Q: The target is a Novosphingobium protein with a cro/C1-type helix-turn-helix domain, and the binder is an antibody Fv.

Target sequence: METAPTRYEALQQVAARFPSQQAMADAFGVSQPTIWRWLNQAKQIPPTFALLAESLTGISRHHLRPDIYPPEIPAAPARFCGVDHTGPLVAFNRGAALRDGASV

Starting Fv: VH: QVQLVQSGAEVKKPGSSVKVSCKASGYTFTIYEMHWVRQAPGQGLEWIGYIEPYDGYAEYNQNFKDKATITADESTNTAYMELSSLRSEDTAFYFCARATFEFDYWGQGTTVTVSS VL: DIQLTQSPSSLSASVGDRVTMSCKSSQSVLWPFYNLNKLAWYQQKPGKAPKLLIYWASSLESGVPSRFSGSGSGTDFTLTISSLQPEDIATYYCHQFKDGHTFGGGTKLEIK

The predicted pose of the binder on its target:
């Protein structure tokens, strides 16, 4: 039986997908000191990067920022969450990632 | 629809301070950064700094670290920029702008005039 | 510090003309992981706030007329208006967000 990760644990899971903080910084388009600040000071991912983190790593936006993306209650078998094409991900990629389809 | 509405024009004496407000509506305030940009009369655009409203983290252009203080109030969806120790060189238009990367929505601007 | 140099500083053209203006950065603004340039273009009319036209160097913002286009990569960028309209009188700024935030000095566009 497994409990949902905290925001910090979810951020740590994202960071674990990269071989270094510099590699993570390159993927997120920020400086390595910014990654260090997320991990050591903020202890949560900024809301503007939650969708990118999910796209890059599979770590759920609902674990990274449950205050912004509350968990949905499934009514049927899981669907691809294309609803993100209307959300804040547009601000990061201006819709480019969503236009290219699901797997990136 | 996204809107950023700034407080009205200010006329100030040298050495005083001013606090400009930027009230956001039409989106979730905590998701986006709020940036401040200065434009002196007849001049170009100069970045001042920004705030992350969800945790209050602010970062500044080095030239403004001793001049500007940026804050946010989640309960009113309002960002603030305070300018201290005003000088005539601080006479400018001041804009707030929403961002994740580029500045997609801007406030209408606030004129701050510093004259003796 | 990434500095942006816009040229020309002012430009005069007739309605219907094709207009180009340049923005050159002192360092690459490329985000290599996605091959995206962290550069935007804004239009500012007298007494108004800037308005976003182009982001990621070449992507047209929603609601912006298709006569506007952006091109370039790395350090050299161009904004083009394919057929100038009277309402396009403005100053145009480029903006880099690769490392901090810097604006170009602007190109003032006037109608002959």
């Amino acid at each position: 039986m497994e409990t949902a990760p905290t925001r910090y644990e979810a951020l740590q899971q994202v960071a674990a997908r990269f071989p270094s903080q510099q590699a993570m910084a390159d993927a997120f388009g920020v400086s390595q000191p910014t990654i260090w600040r997320w991990l050591n000071q903020a202890k949560q991912i900024p809301p503007t990067f939650a969708l990118l983190a999910e796209s890059l790593t599979g770590i759920s936006r609902h674990h990274l920022r449950p205050d912004i993306y509350p968990p949905e209650i499934p009514a049927a078998p899981a669907r691809f969450c294309g609803v993100d094409h209307t959300g804040p991900l547009v601000a990061f990629n201006r819709g480019a990632a969503l236009r290219d389809g699901a797997s990136v | 629809q996204v809107q950023l509405v700034q407080s009205g024009a200010e006329v100030k004496k040298p050495g005083s301070s001013v606090k400009v407000s930027c009230k956001a509506s039409g989106y979730t305030f905590t998701i986006y950064e709020m940036h401040w940009v200065r434009q002196a009369p007849g001049q170009g655009l100069e970045w001042i700094g920004y705030i992350e409203p969800y945790d209050g983290y602010a970062e500044y252009n080095q030239n403004f670290k001793d001049k500007a203080t940026i804050t946010a109030d989640e309960s009113t969806n309002t960002a603030y920029m305070e300018l201290s120790s005003l000088r005539s060189e601080d006479t400018a238009f001041y804009f707030c702008a929403r961002a994740t990367f580029e500045f997609d929505y801007w406030g209408q601007g606030t004129t701050v005039t510093v004259s003796s | 510090d990434i500095q942006l140099t816009q040229s020309p500083s002012s430009l005069s053209a007739s309605v219907g003309d094709r207009v180009t203006m340049s923005c050159k950065s002192s360092q690459s603004v490329l985000w290599p992981f996605y091959n995206l340039n962290k550069l935007a273009w804004y239009q500012q009319k007298p007494g108004k706030a800037p308005k976003l036209l182009i982001y990621w160097a070449s992507s047209l913002e929603s609601g912006v007329p298709s006569r506007f286009s952006g091109s370039g990569s790395g350090t050299d960028f161009t904004l083009t208006i394919s057929s100038l309209q009277p309402e396009d009188i403005a100053t145009y700024y480029c903006h880099q967000f690769k490392d901090g935030h810097t604006f170009g000095g602007g190109t003032k566009l006037e109608i002959k």

Where is the site?

A: It is largely helical. With each chain numbered sequentially, VH lies against target R37, P46 to F49 and I68, VL meets target D26 to G29 and L56, and both reach target F92 and R94. All structures and effects here are computed, and none is confirmed by experiment. Each variant is compared with the reference, the best design so far.

Q: What does VH T30K/Y57F do?

A: Predicted binding is essentially unchanged, so the starting design remains the reference. VH T30 in CDR-H1 only grazes target P47 and I68, whereas lysine rests against I68 and forms a salt bridge with target D67, to no net benefit. In CDR-H2, VH F57 lies against target R37 as the tyrosine does.

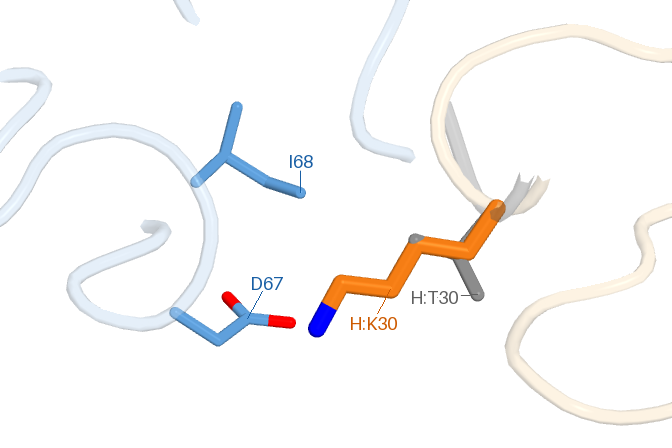
VH T30K beside target D67 and I68, with the old side chain gray, the new one orange and target residues blue. Each close-up shows one of several predicted models, with close polar atoms joined by dashes; the text counts only contacts that most of the models share.

Q: And VL Y55W/W56D?

A: The pair is computed to be neutral and is not kept. Framework position VL 55 contacts target R94 with either ring. In CDR-L2, aspartate gives up the tryptophan's contact with target F92, and VL F33 loses target L56, so these contacts seem dispensable here.

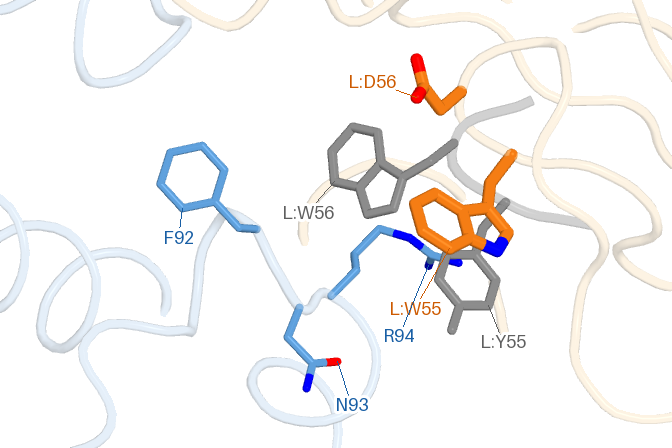
VL Y55W/W56D with target F92, N93 and R94.

Q: How does VH I31L/D55I fare?

A: It is predicted to impair binding severely and is dropped. In the reference, VH I31 sits against target P47 and I68, while VH D55 skims target A42 and Q44. The variant cannot be placed reliably, so contacts do not reveal which substitution matters.

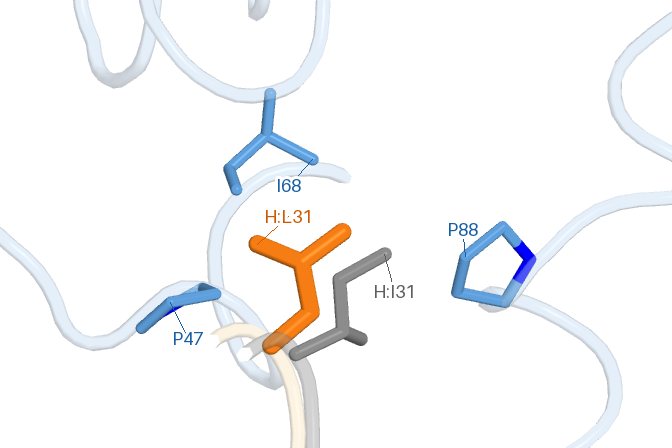
VH I31L overlaid on the reference pose, near target P47, I68 and P88.

Q: What about VH Y57R with VL Y55L?

A: The calculation disfavors it, and the reference stands. Each tyrosine lies against a target arginine, VH Y57 against R37 and VL Y55 against R94. The new pose is uncertain, but aromatic replacements are tolerated at both positions, so the rings may matter. An arginine facing target R37 could also be repelled.

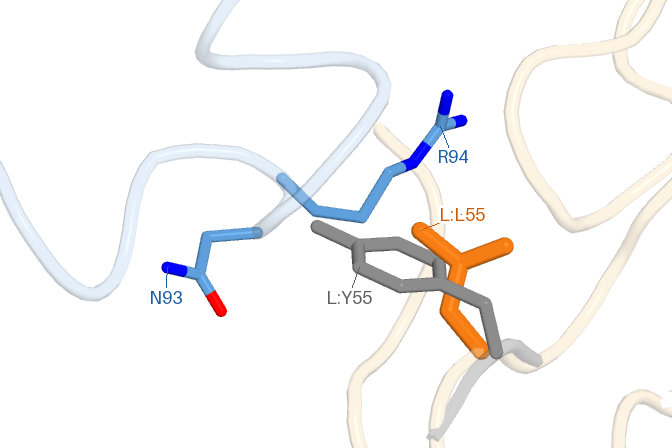
VL Y55L overlaid on the reference pose, near target N93 and R94.

Q: What happens when VH I31L is paired with VL W56S?

A: Predicted binding stays about level, and neither is kept. In a shifted pose, VH L31 retains target P47, loses I68 and hydrogen-bonds through its backbone to target T48. VL S56 gives up target F92 and just brushes R94. Leucine can thus be tolerated, which casts suspicion on VH D55I in the earlier pair.

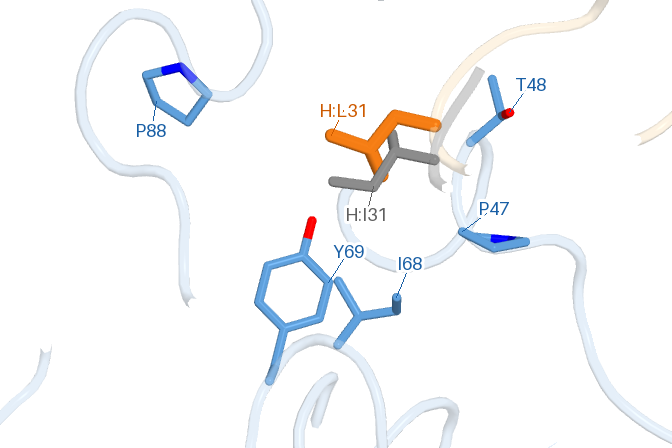
VH I31L with target P47, T48, I68, Y69 and P88.

Q: What is the effect of VH E52D/D104N?

A: It is computed to be highly unfavorable and is discarded. In the reference, VH E52 in CDR-H2 forms a salt bridge with target R37, and VH D104 in CDR-H3 with target R94. Shortening one acid and neutralizing the other could disrupt both, though no dependable pose shows this.

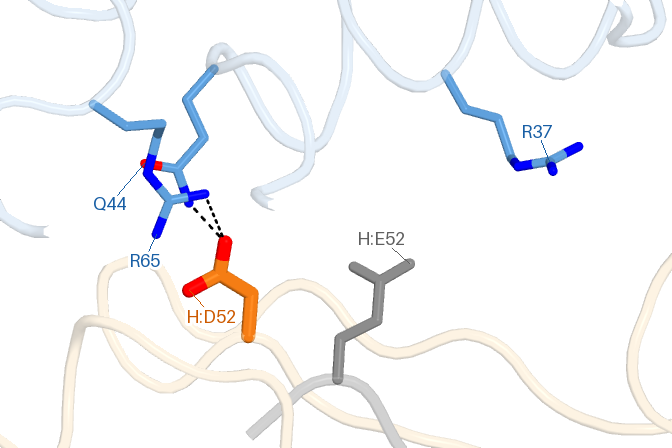
VH E52D with target R37, Q44 and R65.

Q: And VH I31D with VL L36I?

A: This is expected to be a much weaker binder, so the reference holds. VL L36 in CDR-L1 has no consistent target contact, while VH I31 touches nonpolar target P47 and I68. The variant's placement is unresolved, but a charge there is plausibly costly.

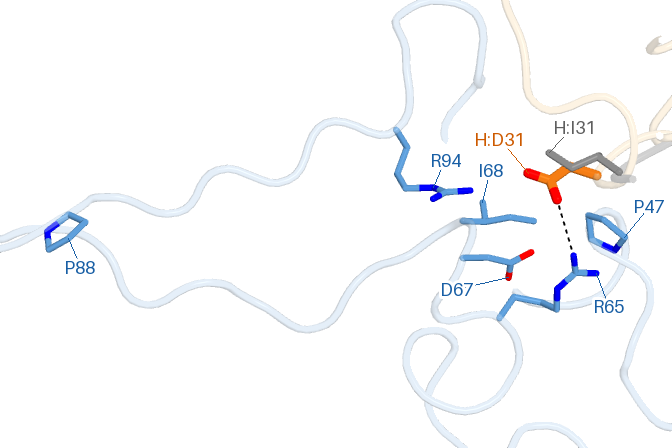
VH I31D amid target P47, R65, D67, I68, P88 and R94.

Q: What comes of VH E52V with VL F33L?

A: The pair is predicted to weaken binding and is set aside. Valine cannot form the salt bridge to target R37, and leucine replaces a CDR-L1 ring lying against target D26, A27 and L56. Without a trustworthy pose, either could be responsible.

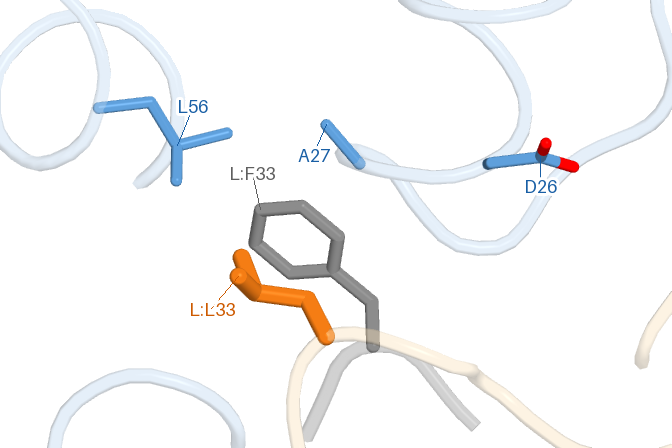
VL F33L beside target D26, A27 and L56.

Q: What does VH Y54W do alone?

A: It is predicted to improve binding and becomes the reference. The CDR-H2 tyrosine touches target Q44, P46, P47 and R65, whereas tryptophan contacts only the prolines. Proline rings stack well against aromatic faces, so the broader indole may fit them better.

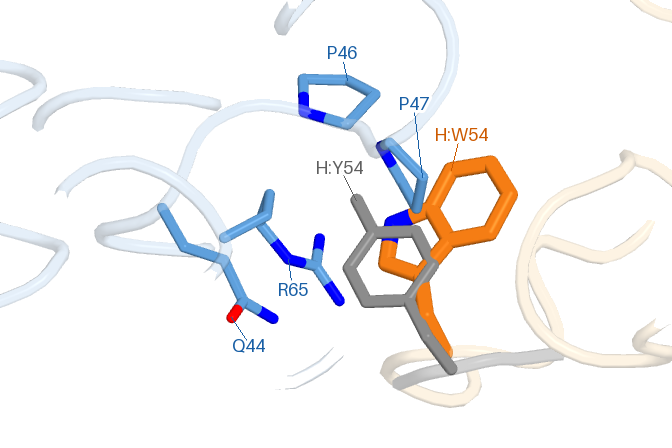
VH Y54W with target Q44, P46, P47 and R65.

Q: From there, what about VH T30I/E33M?

A: The calculation strongly favors it, and both substitutions are carried forward. VH 30 goes from grazing target P47 to resting against I68. VH E33, also in CDR-H1, has no stable contact, but methionine reaches target F49. Nonpolar side chains plausibly suit these hydrophobic partners, although the pose moves and the credit cannot be divided.

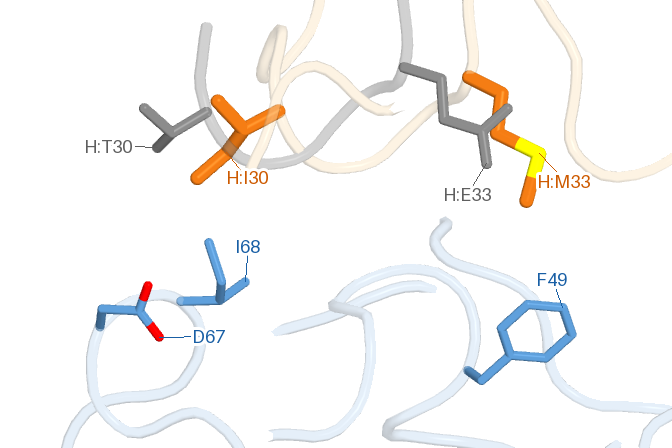
VH T30I/E33M with target F49, D67 and I68.

Q: How does VH I31D with VL Y34F compare?

A: It is predicted to weaken binding sharply and is not kept. VH D31 retains the backbone hydrogen bond to target T48 but loses the isoleucine's contacts with I68 and N93. In CDR-L1, VL F34 trades a hydrogen bond to the target A27 backbone for target L52, L56 and L98. As the pose shifts, VL F33 loses target D26, while VH W54 and VL Y55 gain contacts. Aspartate is again a suspect, though not isolated.

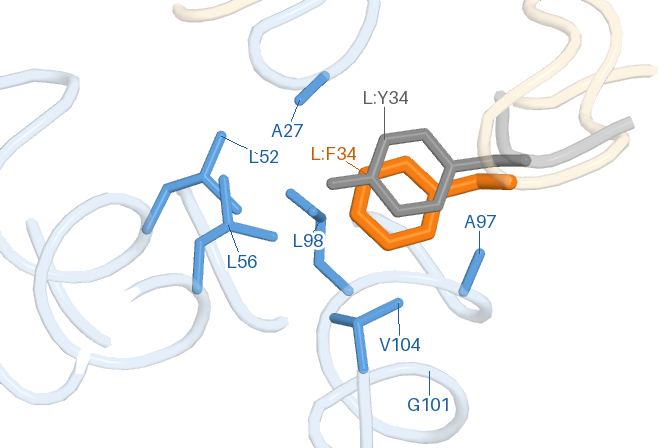
VL Y34F with target residues including A27, L52, L56 and L98.

Q: What about the reversion VH W54Y?

A: A much weaker binder is expected, so tryptophan stays. Tyrosine still touches target P46 and P47, but the pose changes and VH M33 loses target F49. The larger ring may help hold CDR-H1 in position against the target.

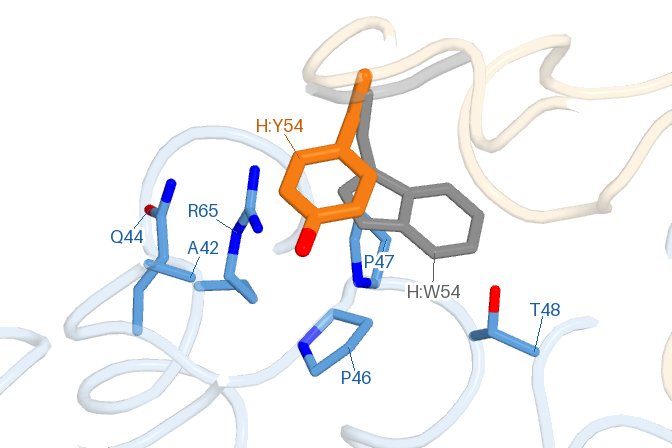
VH W54Y with target residues including P46, P47 and T48.

Q: And VH E52A/W54Q?

A: This variant is heavily disfavored by the calculation and is dropped. It removes both the acid paired with target R37 and the ring against target P46 and P47. Both losses probably count, but no reliable pose emerges.

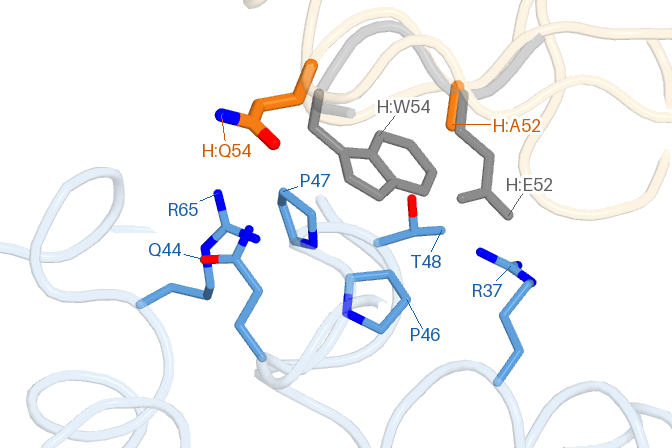
VH E52A/W54Q overlaid on the reference pose, with target residues including R37, P46 and P47.

Q: What does VH I31D/W54Y give?

A: It is computed to be very unfavorable, leaving the reference unchanged. Its pose is uncertain, so the fate of the contacts with target I68, P46 and P47 is unknown. VH W54Y alone carries a large penalty, so this says little more about aspartate.

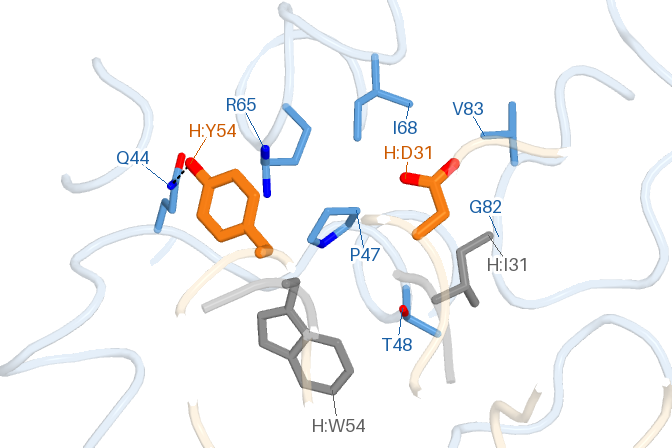
VH I31D/W54Y with target residues including P47, T48 and I68.

Q: What about VH E102Y with VL Y34F?

A: The pair is predicted to strengthen binding and becomes the reference. VH E102 in CDR-H3 has no steady partner by now, and tyrosine merely brushes target R99. VL F34 exchanges the hydrogen bond to target A27 for contact with L52, a natural partner for a nonpolar ring. In the shifted pose, VH I31 gains a backbone-to-backbone hydrogen bond with target T48, VL W31 meets target A27, and VL E61 pairs with target R99. VL Y34F is therefore acceptable here, further implicating VH I31D in their earlier pairing.

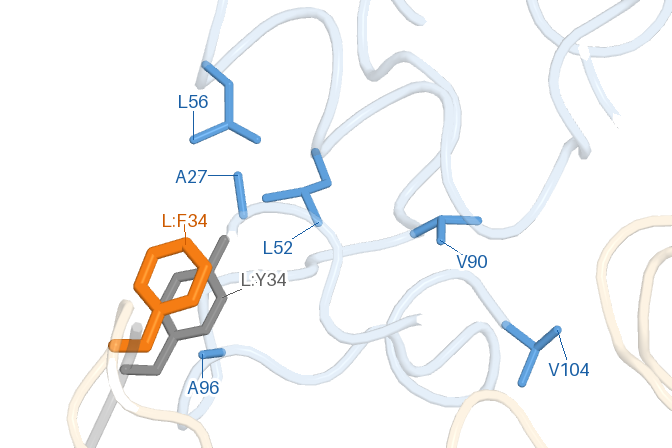
VL Y34F with target residues including A27, L52 and L56.

Q: And VH A99S/F101Y?

A: It is favored by the calculation, and both CDR-H3 substitutions are kept. VH 99 has no lasting target contact either way. VH Y101 retains target F49, loses F92, and hydrogen-bonds to the target F28 backbone and, through its own backbone, to N93. With the pose adjusting, VH Y102 meets target N93, VL F34 reaches target L89, and VL E61 switches from target R99 to R94. The added hydroxyl at VH 101 is a plausible cause, but serine could contribute indirectly.

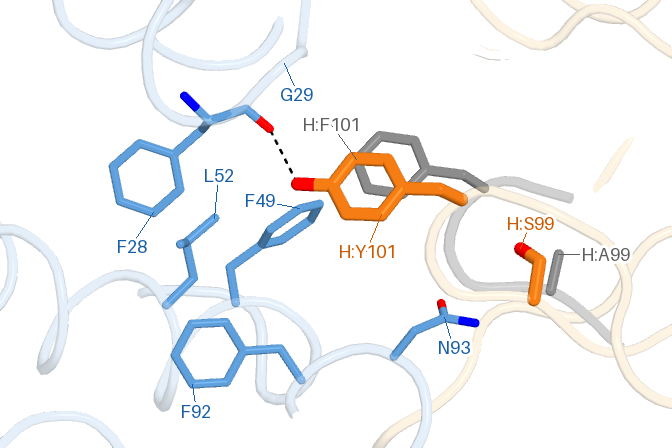
VH A99S/F101Y with target F28, G29, F49, L52, F92 and N93.

Q: Which design is best overall?

A: The one carrying VH T30I/E33M/Y54W/A99S/F101Y/E102Y and VL Y34F. It is expected to be a far stronger binder than the start, and its interface is modelled with confidence.

Final Fv: VH: QVQLVQSGAEVKKPGSSVKVSCKASGYTFIIYMMHWVRQAPGQGLEWIGYIEPWDGYAEYNQNFKDKATITADESTNTAYMELSSLRSEDTAFYFCARSTYYFDYWGQGTTVTVSS VL: DIQLTQSPSSLSASVGDRVTMSCKSSQSVLWPFFNLNKLAWYQQKPGKAPKLLIYWASSLESGVPSRFSGSGSGTDFTLTISSLQPEDIATYYCHQFKDGHTFGGGTKLEIK

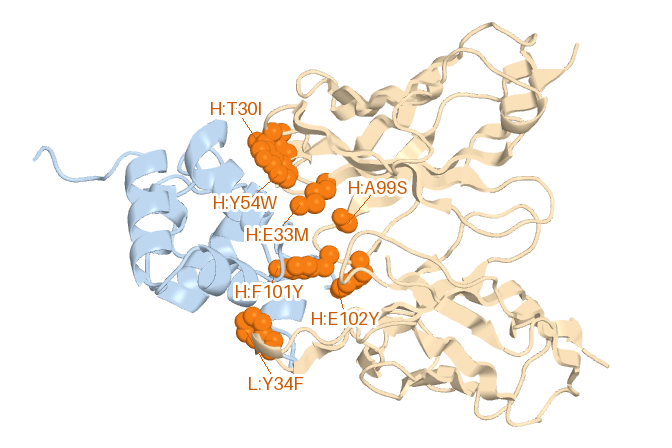
The final complex, with the target pale blue, the binder pale orange and side chains that differ from the start as orange spheres.

Q: What does this target want from a binder?

A: The predictions favor nonpolar cover for its hydrophobic patches. The firmest case is tryptophan at VH 54 against target P46 and P47, the only position varied alone. They also favor isoleucines at VH 30 and 31 against target I68, methionine at VH 33 against target F49, and phenylalanine at VL 34 against target L52 and L89.

Polar contacts surround this core. VH Y101, VL W31 and VL K38 hydrogen-bond to the target backbone between D26 and G29, and VH T100 and Y102 to target N93. Acids face the target's arginines, VH E52 and D55 at R37 and VL E61 at R94, with rings at VH 57 and VL 55 alongside. VL 56 appears permissive, at least in the starting design.

The predictions argue against a smaller side chain at VH 54 and, on evidence from paired substitutions only, against aspartate at VH 31, replacing VH E52 or D55, and removing the rings beside the target's arginines.